The target was a PrsW family intramembrane metalloprotease from Candidatus Woesebacteria.

Target sequence: MESYISKDLLIQEIFHGIFAIPFAYLLWKKTKSSKSALSVIALSYAIDLDHLVDYFAYYGVTFNLSEFLSGIYFELTRRAYVPFHAWEWVIALAFLSYKKGRKSVFTLILFALLPHLIYDSITVGSIVFYSIIYRASSGFTNLN

Starting nanobody, numbered sequentially along the chain: EVQLVESGGGLVQAGGSLRLSCVASGITHGLNHMAWYRQPPGNERDWVATIYDDRLYYADSVKGRFTVSRDNAKNTLYLQMNSLEPEDTATYYCWDRDNYIWGQGTLVTVSS

Structure prediction before any mutation:
């Protein structure tokens, strides 16, 4: 019997993709680059790889895929490092995107990160939680 | 949609026991990824216990005293709380870890 995968876990990542679509479309319209637009969608999923920092903070150098996917390390540590999840990066990327132009890698990352953080803020009910300065001031204490 | 309703809270003497229930509606795949949190008066919510598939996890402060269980036929998650201490006084919430849905909470008061 194949393992059951929760529809709700799939739905969360699907919404990251959905929230990225308007930004990918806008980038395509301004650059006429389908590659850039598809990269925005792909990068929107890659942002959650920063969970590895929180995973390794608890489990050390060992790896278990089931434990990684469970997210239980956020409960066990009561912390959320998630270093890619920060509005401060959005501000820095916006500046770099302006300086380097709409086809730069900084614009791609900005257009992936902004909708990702908007969705996550809605999901957890807090905008300020995704300030890395705010989280650092509390010792990176997890929300809730 | 998904809704969670906690019950079973109340006033209990230190050393006593209480069983909390969380009835879920709108769940179509069972109570696979659920948690209990508590919010002491004037404090932040704190993690208590999690059930993830067949694995159970407990905060150090409640390990050995609290037990999580579920009855998928009734769509109900349980928290059995034994050897209660005044520090266990809090509003207890169940949480659907996949949908980020919280119940309304049930108050537990442990008197010394």
């Amino acid at each position: 019997m194949e393992s059951y995968i929760s529809k709700d876990l799939l739905i969360q990542e699907i919404f990251h993709g959905i929230f990225a679509i308007p930004f990918a479309y806008l980038l395509w319209k301004k650059t006429k680059s389908s590659k850039s637009a598809l990269s925005v969608i792909a990068l929107s999923y890659a942002i959650d790889l920063d969970h590895l920092v929180d995973y390794f903070a608890y489990y050390g150098v060992t790896f278990n895929l089931s434990e990684f996917l469970s997210g239980i390390y956020f409960e066990l540590t009561r912390r959320a490092y998630v270093p890619f999840h920060a509005w401060e990066w959005v501000i820095a990327l916006a500046f770099l995107s302006y300086k380097k132009g709409r086809k730069s890698v900084f614009t791609l990352i900005l257009f992936a990160l902004l909708p990702h953080l908007i969705y996550d803020s809605i999901t957890v009910g807090s905008i300020v939680f995704y300030s890395i300065i705010y989280r650092a001031s509390s010792g990176f204490t997890n929300l809730n | 949609e998904v809704q969670l309703v906690e019950s079973g809270g109340g006033l209990v003497q230190a050393g006593g026991s209480l069983r909390l229930s969380c009835v879920a509606s709108g769940i179509t795949h069972g109570l696979n990824h659920m948690a209990w949190y508590r919010q002491p008066p004037g404090n932040e919510r704190d993690w208590v216990a999690t059930i993830y598939d067949d694995r159970l996890y407990y905060a150090d402060s409640v390990k050995g005293r609290f037990t999580v269980s579920r009855d998928n036929a009734k769509n109900t998650l349980y928290l059995q709380m034994n050897s209660l201490e005044p520090e266990d006084t809090a509003t207890y919430y169940c949480w659907d870890r996949d949908n980020y849905i919280w119940g309304q909470g049930t108050l537990v008061t442990v008197s010394s």

All structures and binding effects described here were computed, and none were measured.

The first design carried p.Ala59Asp in CDR2, where the alanine had only grazed target Arg78. Grafting it onto the starting nanobody improved the predicted grip. Asp59 formed a salt bridge with Arg78, already the partner of binder Asp46, and the pose shifted, bringing framework Glu44 against target Asn144 and framework Arg45 against target Met1 and Glu2. The added charge pairing probably drove the gain, and this design became the parent sequence.

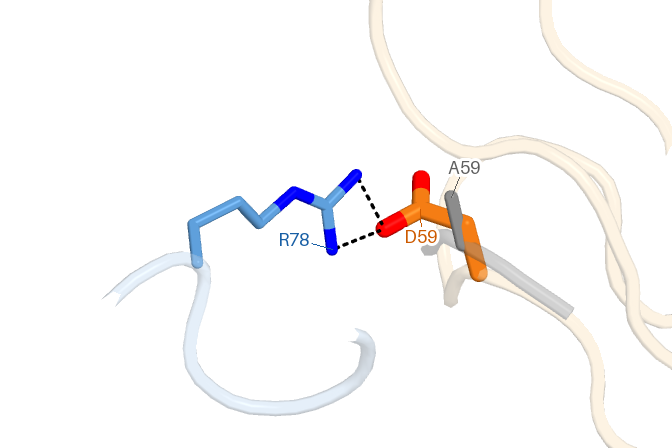
The p.Ala59Asp site beside target Arg78, with the old side chain gray, the new one orange and target residues blue. Each close-up shows one of several predicted models, with close polar atoms joined by dashes; the discussion ignores those that don't recur across predictions.

Next came p.Tyr57Leu, at a CDR2 tyrosine that hydrogen-bonded to target Glu67 and rested against target Ile72. When it was introduced into the parent sequence, predicted binding was greatly weakened, and no reliable pose emerged. Leucine kept some hydrophobic bulk but presumably could replace neither the flat ring nor its hydroxyl.

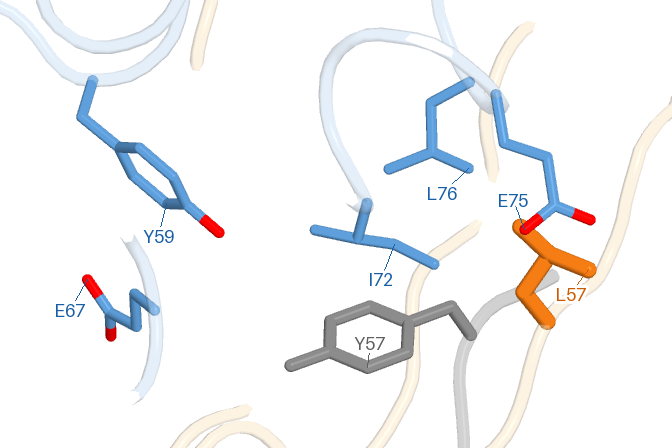
The p.Tyr57Leu site with target Glu67, Ile72 and Leu76.

With p.Tyr57Asn, the same partner of target Glu67 and Ile72 became a small amide. Checked in silico, it looked like a major downgrade, with no dependable placement on the target. Asparagine can donate a hydrogen bond, but it was probably too short to reach Glu67 and too polar to cover Ile72.

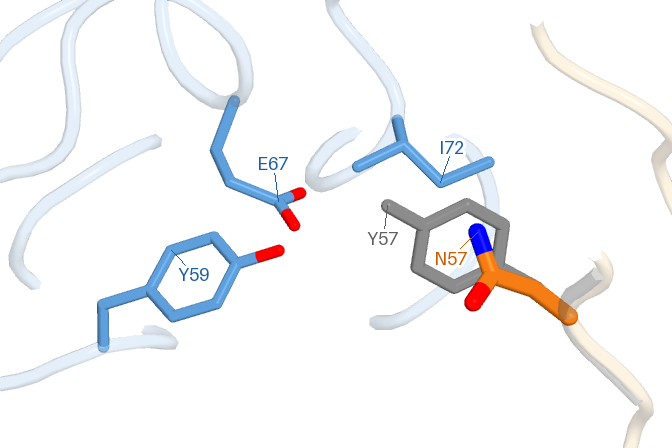
The p.Tyr57Asn variant overlaid on the parent pose, near target Glu67 and Ile72.

The design p.Tyr52Phe + p.Tyr57Asn + p.Asp98Asn altered Tyr57 along with two other binder residues. In the parent sequence, Tyr52 of CDR2 hydrogen-bonded to target Asp8 and lay against Ser70, while Asp98 of CDR3 touched target Ile11. According to the structural model, binding fell steeply and the pose became uncertain. Since p.Tyr57Asn had done that alone, little could be learned about its companions.

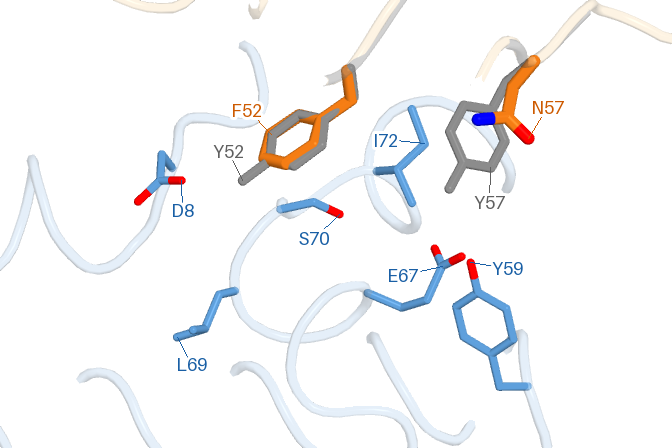
The p.Tyr52Phe + p.Tyr57Asn sites overlaid on the parent pose, near target Asp8, Glu67, Ser70 and Ile72.

In p.Thr50Val + p.Tyr57Asn + p.Tyr100Thr, the change at Tyr57 had different company. Thr50 of CDR2 had touched target Ile72 and hydrogen-bonded to Glu75, and Tyr100 of CDR3 had lain against target Lys7 and Thr123 while hydrogen-bonding to Gln12. The predicted effect was strongly unfavorable, and no trustworthy complex resulted. Losing the Thr50 hydroxyl and the Tyr100 ring may have hurt, but Asn57 was again explanation enough.

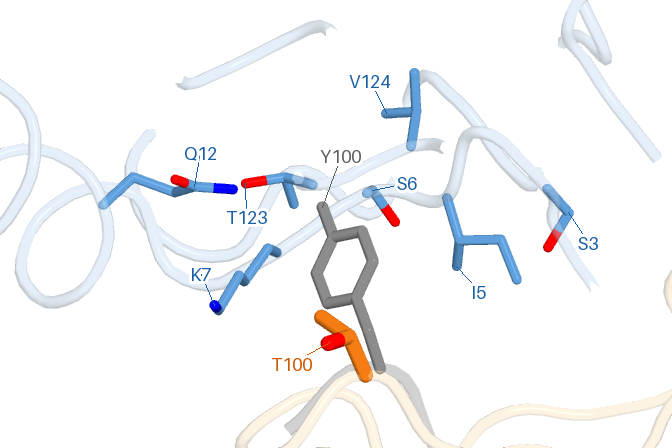
The p.Tyr100Thr site overlaid on the parent pose, near target Lys7, Gln12 and Thr123.

The substitution p.Arg97Glu reversed a charge in CDR3. The arginine had formed a salt bridge with target Glu75 and hydrogen bonds to target Ser6 and the backbone of Ser70. Placing it in the parent sequence loosened the modelled grip drastically, leaving no convincing pose. Glutamate could not donate those hydrogen bonds, and it would probably have been repelled by target Glu75 and nearby Asp8.

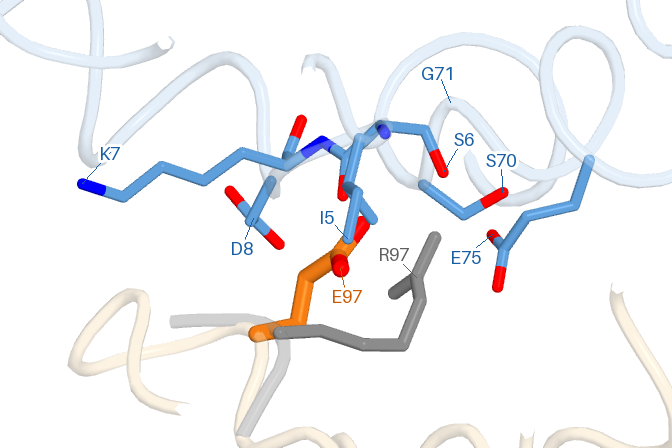
The p.Arg97Glu variant overlaid on the parent pose, near target Ser6, Asp8, Ser70 and Glu75.

The design p.Tyr57Phe removed only the hydroxyl that had bonded to target Glu67, keeping the ring that lay on Ile72. Once it was introduced, predicted binding was weakened. Phe57 sat against target Ile72 and Leu76, but the bond to Glu67 was gone, as were framework contacts with target Met1 and Glu2. Set beside the leucine and asparagine results, this suggested that the ring maintained the pose and the hydroxyl added further strength.

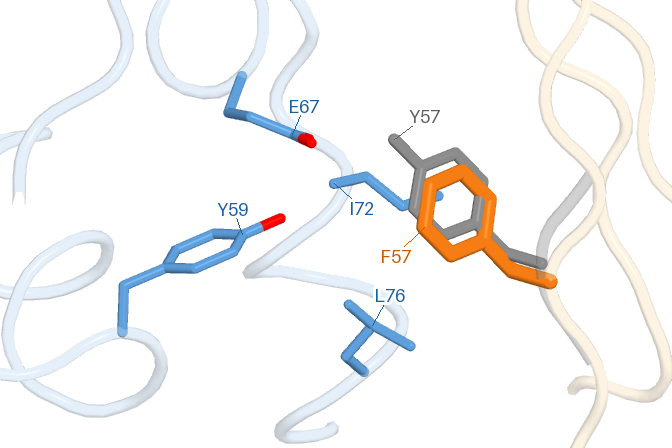
The p.Tyr57Phe site with target Glu67, Ile72 and Leu76.

The combination p.Ala35Arg + p.Tyr52Asn + p.Arg97Asn involved all three CDRs. Ala35 had only brushed target Glu75, Tyr52 had engaged target Asp8 and Ser70, and Arg97 had paired with Glu75. In silico this looked like a severe downgrade, without a settled pose. An arginine at position 35 apparently did not make up for the one removed, although the three effects could not be separated.

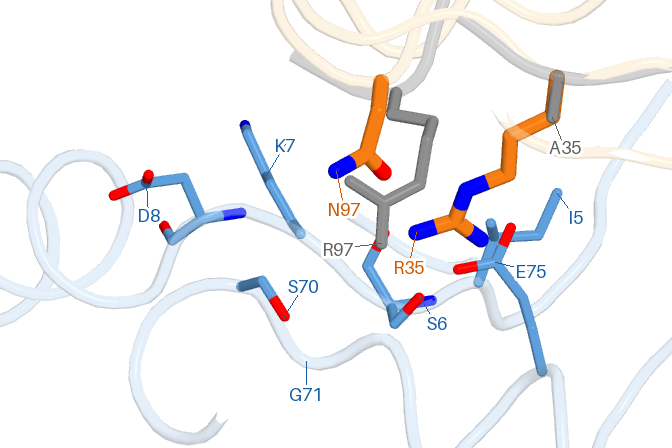
The p.Ala35Arg + p.Arg97Asn sites overlaid on the parent pose, near target Asp8, Ser70 and Glu75.

With p.Tyr57Val, a short branched side chain replaced the tyrosine that spanned target Glu67 and Ile72. The model indicated a large decrease in binding and could not place the nanobody reliably. Like leucine, valine offered neither ring nor hydroxyl, reinforcing the inference that hydrophobicity alone was insufficient here.

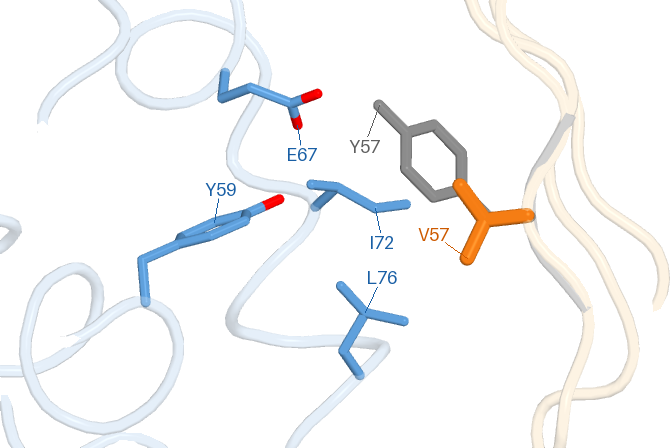
The p.Tyr57Val variant overlaid on the parent pose, near target Glu67, Ile72 and Leu76.

The substitution p.Tyr52His put a smaller, more polar ring in place of the one contacting target Asp8 and Ser70. Its computed effect on binding was unfavorable. His52 lay against target Ile72 instead, and the pose shifted: binder Tyr57 reached target Tyr58 and Tyr59, while binder Trp47 lost target Glu75 and binder Arg45 lost target Met1 and Glu2. Histidine may have been too short to reach Asp8 and too polar to be a good partner for Ile72.

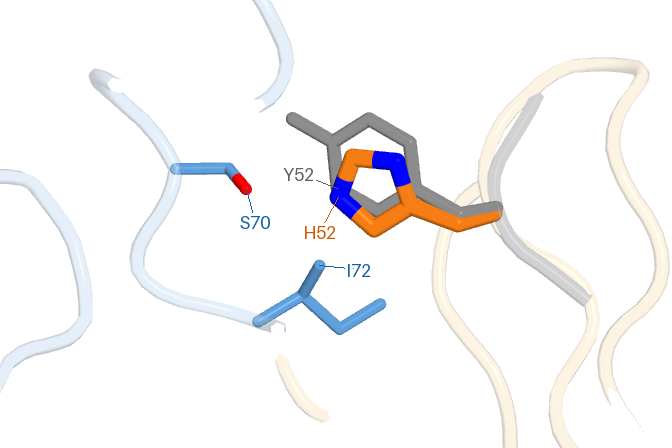
The p.Tyr52His site near target Ser70 and Ile72, with the parent overlaid on the new pose.

The design p.Tyr100Phe took the hydroxyl from the CDR3 tyrosine that touched target Lys7 and Thr123 and hydrogen-bonded to Gln12. Grafting it onto the parent sequence left the predicted grip essentially unchanged, and it was not carried forward. Phe100 still lay against Lys7, Gln12 and Thr123. Unlike at position 57, the hydroxyl seemed dispensable as long as the ring's packing remained.

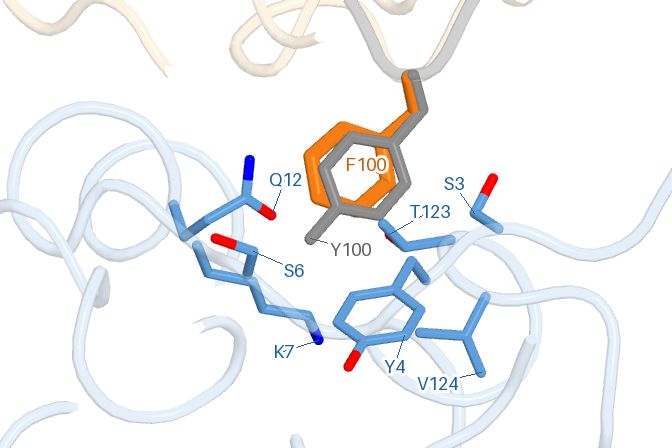
The p.Tyr100Phe site with target Lys7, Gln12 and Thr123.

In p.Thr50Gln + p.Tyr52Leu + p.Arg97Ile, the substitutions fell on both hydrogen-bonding partners of target Glu75, Thr50 and Arg97, and on the tyrosine beside target Asp8 and Ser70. With these in place, predicted binding was far weaker and no credible pose remained. Isoleucine could not supply the arginine's salt bridge, a plausible cause, though none of these substitutions was tested alone.

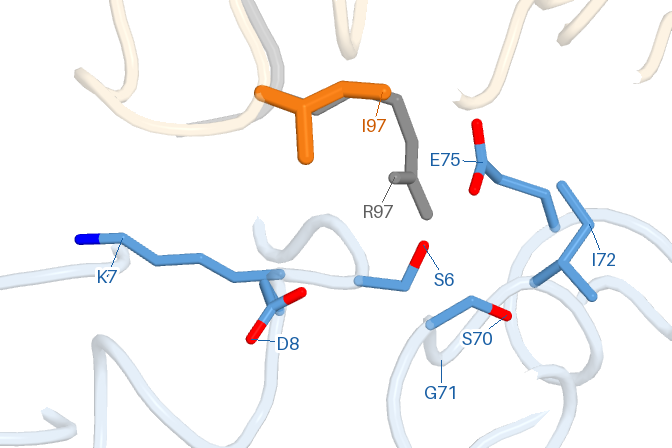
The p.Arg97Ile site overlaid on the parent pose, near target Ser6, Ser70 and Glu75.

The design p.Tyr52Trp + p.Arg97Leu + p.Asp98Gln enlarged the ring next to target Asp8 and Ser70 and neutralized the CDR3 residues that had contacted target Glu75 and Ile11, respectively. Checked computationally, it looked much poorer, with the nanobody's position unresolved. Leucine at position 97 would have left Glu75 without its positive partner, and tryptophan may also have crowded the interface.

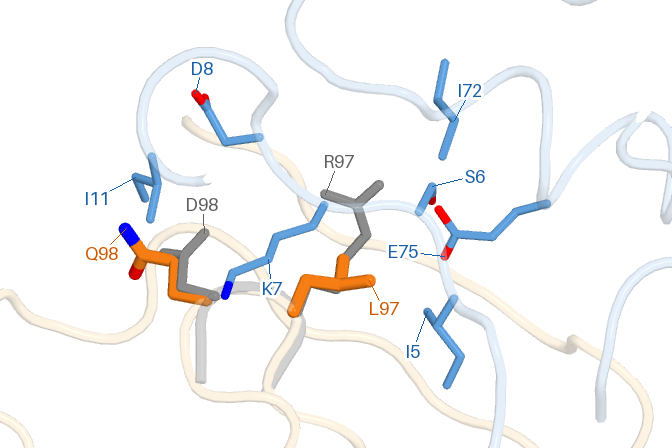
The p.Arg97Leu + p.Asp98Gln sites overlaid on the parent pose, near target Asp8, Ile11 and Glu75.

With p.Thr50Gly + p.Arg97Gln + p.Asp98Leu, the binder exchanged the threonine touching target Ile72 and Glu75, the arginine bridging to Glu75 and the aspartate beside target Ile11. According to the model, binding decreased sharply, and no pose could be trusted. Glutamine can donate hydrogen bonds but lacks arginine's reach and charge. The result fitted a need for Arg97, although the other substitutions could have contributed.

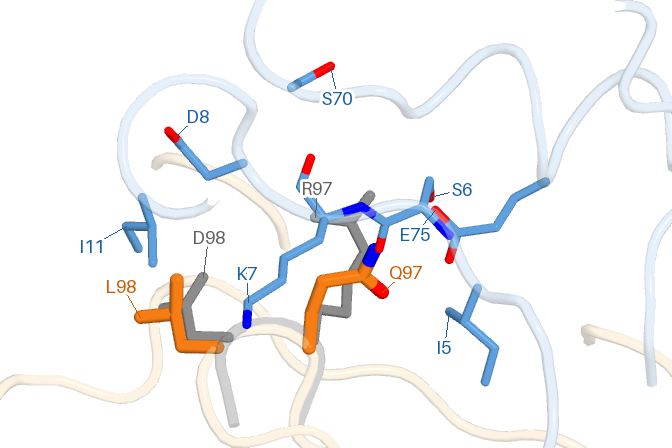
The p.Arg97Gln + p.Asp98Leu sites overlaid on the parent pose, near target Ile11, Ser70 and Glu75.

The combination p.Ala35Leu + p.Tyr52Leu + p.Asp59Asn changed the alanine at the edge of target Glu75, the tyrosine contacting target Asp8 and Ser70, and the aspartate paired with target Arg78. The predicted effect was highly unfavorable, again without a reliable complex. Asn59 gave up the salt bridge, but the starting nanobody had docked without it, so crowding by Leu35 or the combination as a whole may have mattered more.

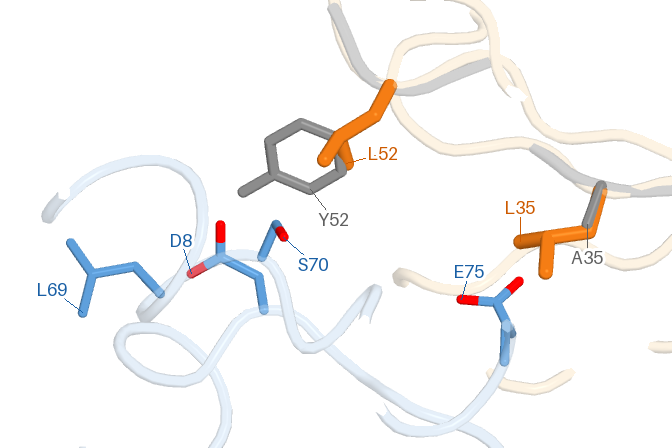
The p.Ala35Leu + p.Tyr52Leu sites overlaid on the parent pose, near target Asp8, Ser70 and Glu75.

The substitution p.Tyr100His returned to the ring that met target Lys7, Gln12 and Thr123. Adding it to the parent sequence loosened the predicted grip greatly. His100 kept Thr123 and hydrogen-bonded to target Asp8, but it left Lys7 and Gln12, and the shifted pose cost framework contacts with target Met1, Glu2 and Asn144. Given that phenylalanine was tolerated, the site seemed to prefer a larger, less polar ring.

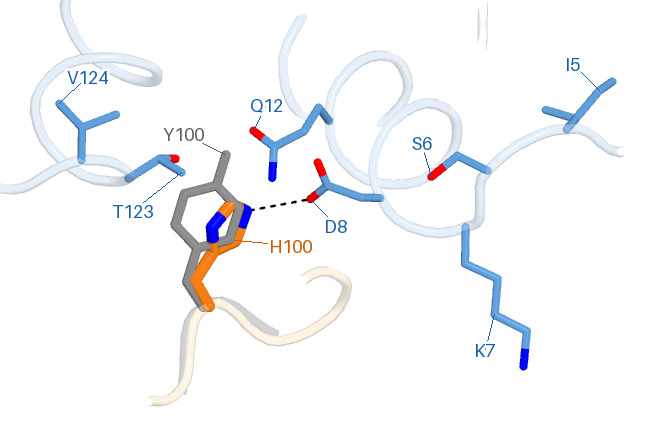
The p.Tyr100His site with target Lys7, Asp8, Gln12 and Thr123.

The design p.His33Tyr + p.Tyr52Leu + p.Asp98Thr changed a CDR1 histidine that scarcely reached target Asp8, the tyrosine bonded to that same Asp8, and the aspartate against target Ile11. When these were introduced, predicted binding improved, and all three were kept. Tyr33 lay along target Ser6, Lys7 and Asp8 and hydrogen-bonded to the Lys7 backbone, Leu52 rested on target Ile72, and Thr98 touched Asp8. As the pose shifted, framework Arg45 left target Met1 and Glu2 and joined framework Trp102 at target Asn144. Tyr33 may have taken over the stretch that Tyr52 vacated, while Thr98 removed a negative charge near Asp8, but no substitution could be credited individually. Leu52 had also appeared in two designs that fared badly, so its value probably depended on its companions.

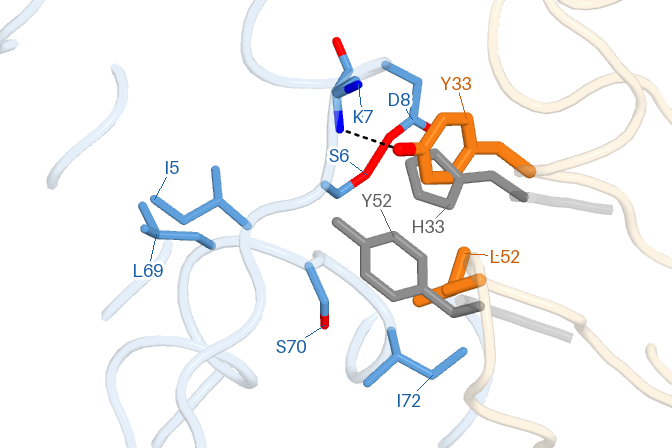
The p.His33Tyr + p.Tyr52Leu sites with target Ser6, Lys7, Asp8 and Ile72.

That design was the best overall. It differed from the starting nanobody by p.His33Tyr + p.Tyr52Leu + p.Ala59Asp + p.Asp98Thr, and it was predicted to bind far better, through a confidently modelled interface.

Final sequence: EVQLVESGGGLVQAGGSLRLSCVASGITHGLNYMAWYRQPPGNERDWVATILDDRLYYDDSVKGRFTVSRDNAKNTLYLQMNSLEPEDTATYYCWDRTNYIWGQGTLVTVSS

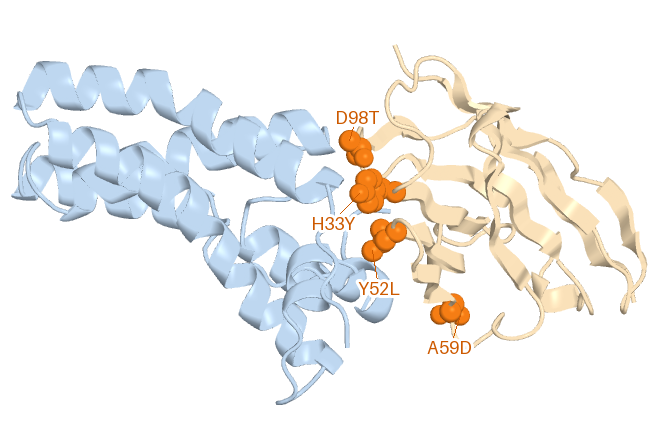
The whole final complex, with the target pale blue, the binder pale orange and the side chains that differ from the start as orange spheres.

Taken together, the predictions favored a binder that matched the target's charges and covered the nonpolar surface between them. Binder position 57 called for tyrosine, with its ring on target Ile72 and its hydroxyl on Glu67. Position 97 favored arginine, which in the final model bridged target Asp8 and Glu75, although only its charge reversal was tested alone. Position 59 favored aspartate opposite target Arg78, and position 100 a large hydrophobic ring, tyrosine or phenylalanine, against target Thr123. Tyr33, Leu52 and Thr98 were favored as a set, covering target Ser6 to Asp8 and Ile72. Binder Asp46, Trp47, Thr50 and Arg55 supported these through contacts with target Arg78, Leu76, Glu75 and Glu67, respectively, but were never probed individually.

The predictions argued against aliphatic or small polar residues at binder position 57, loss of the positive charge at 97, and histidine at 52 or 100. Bulky residues at position 35 appeared only in unfavorable combinations, so they remained suspect without being ruled out.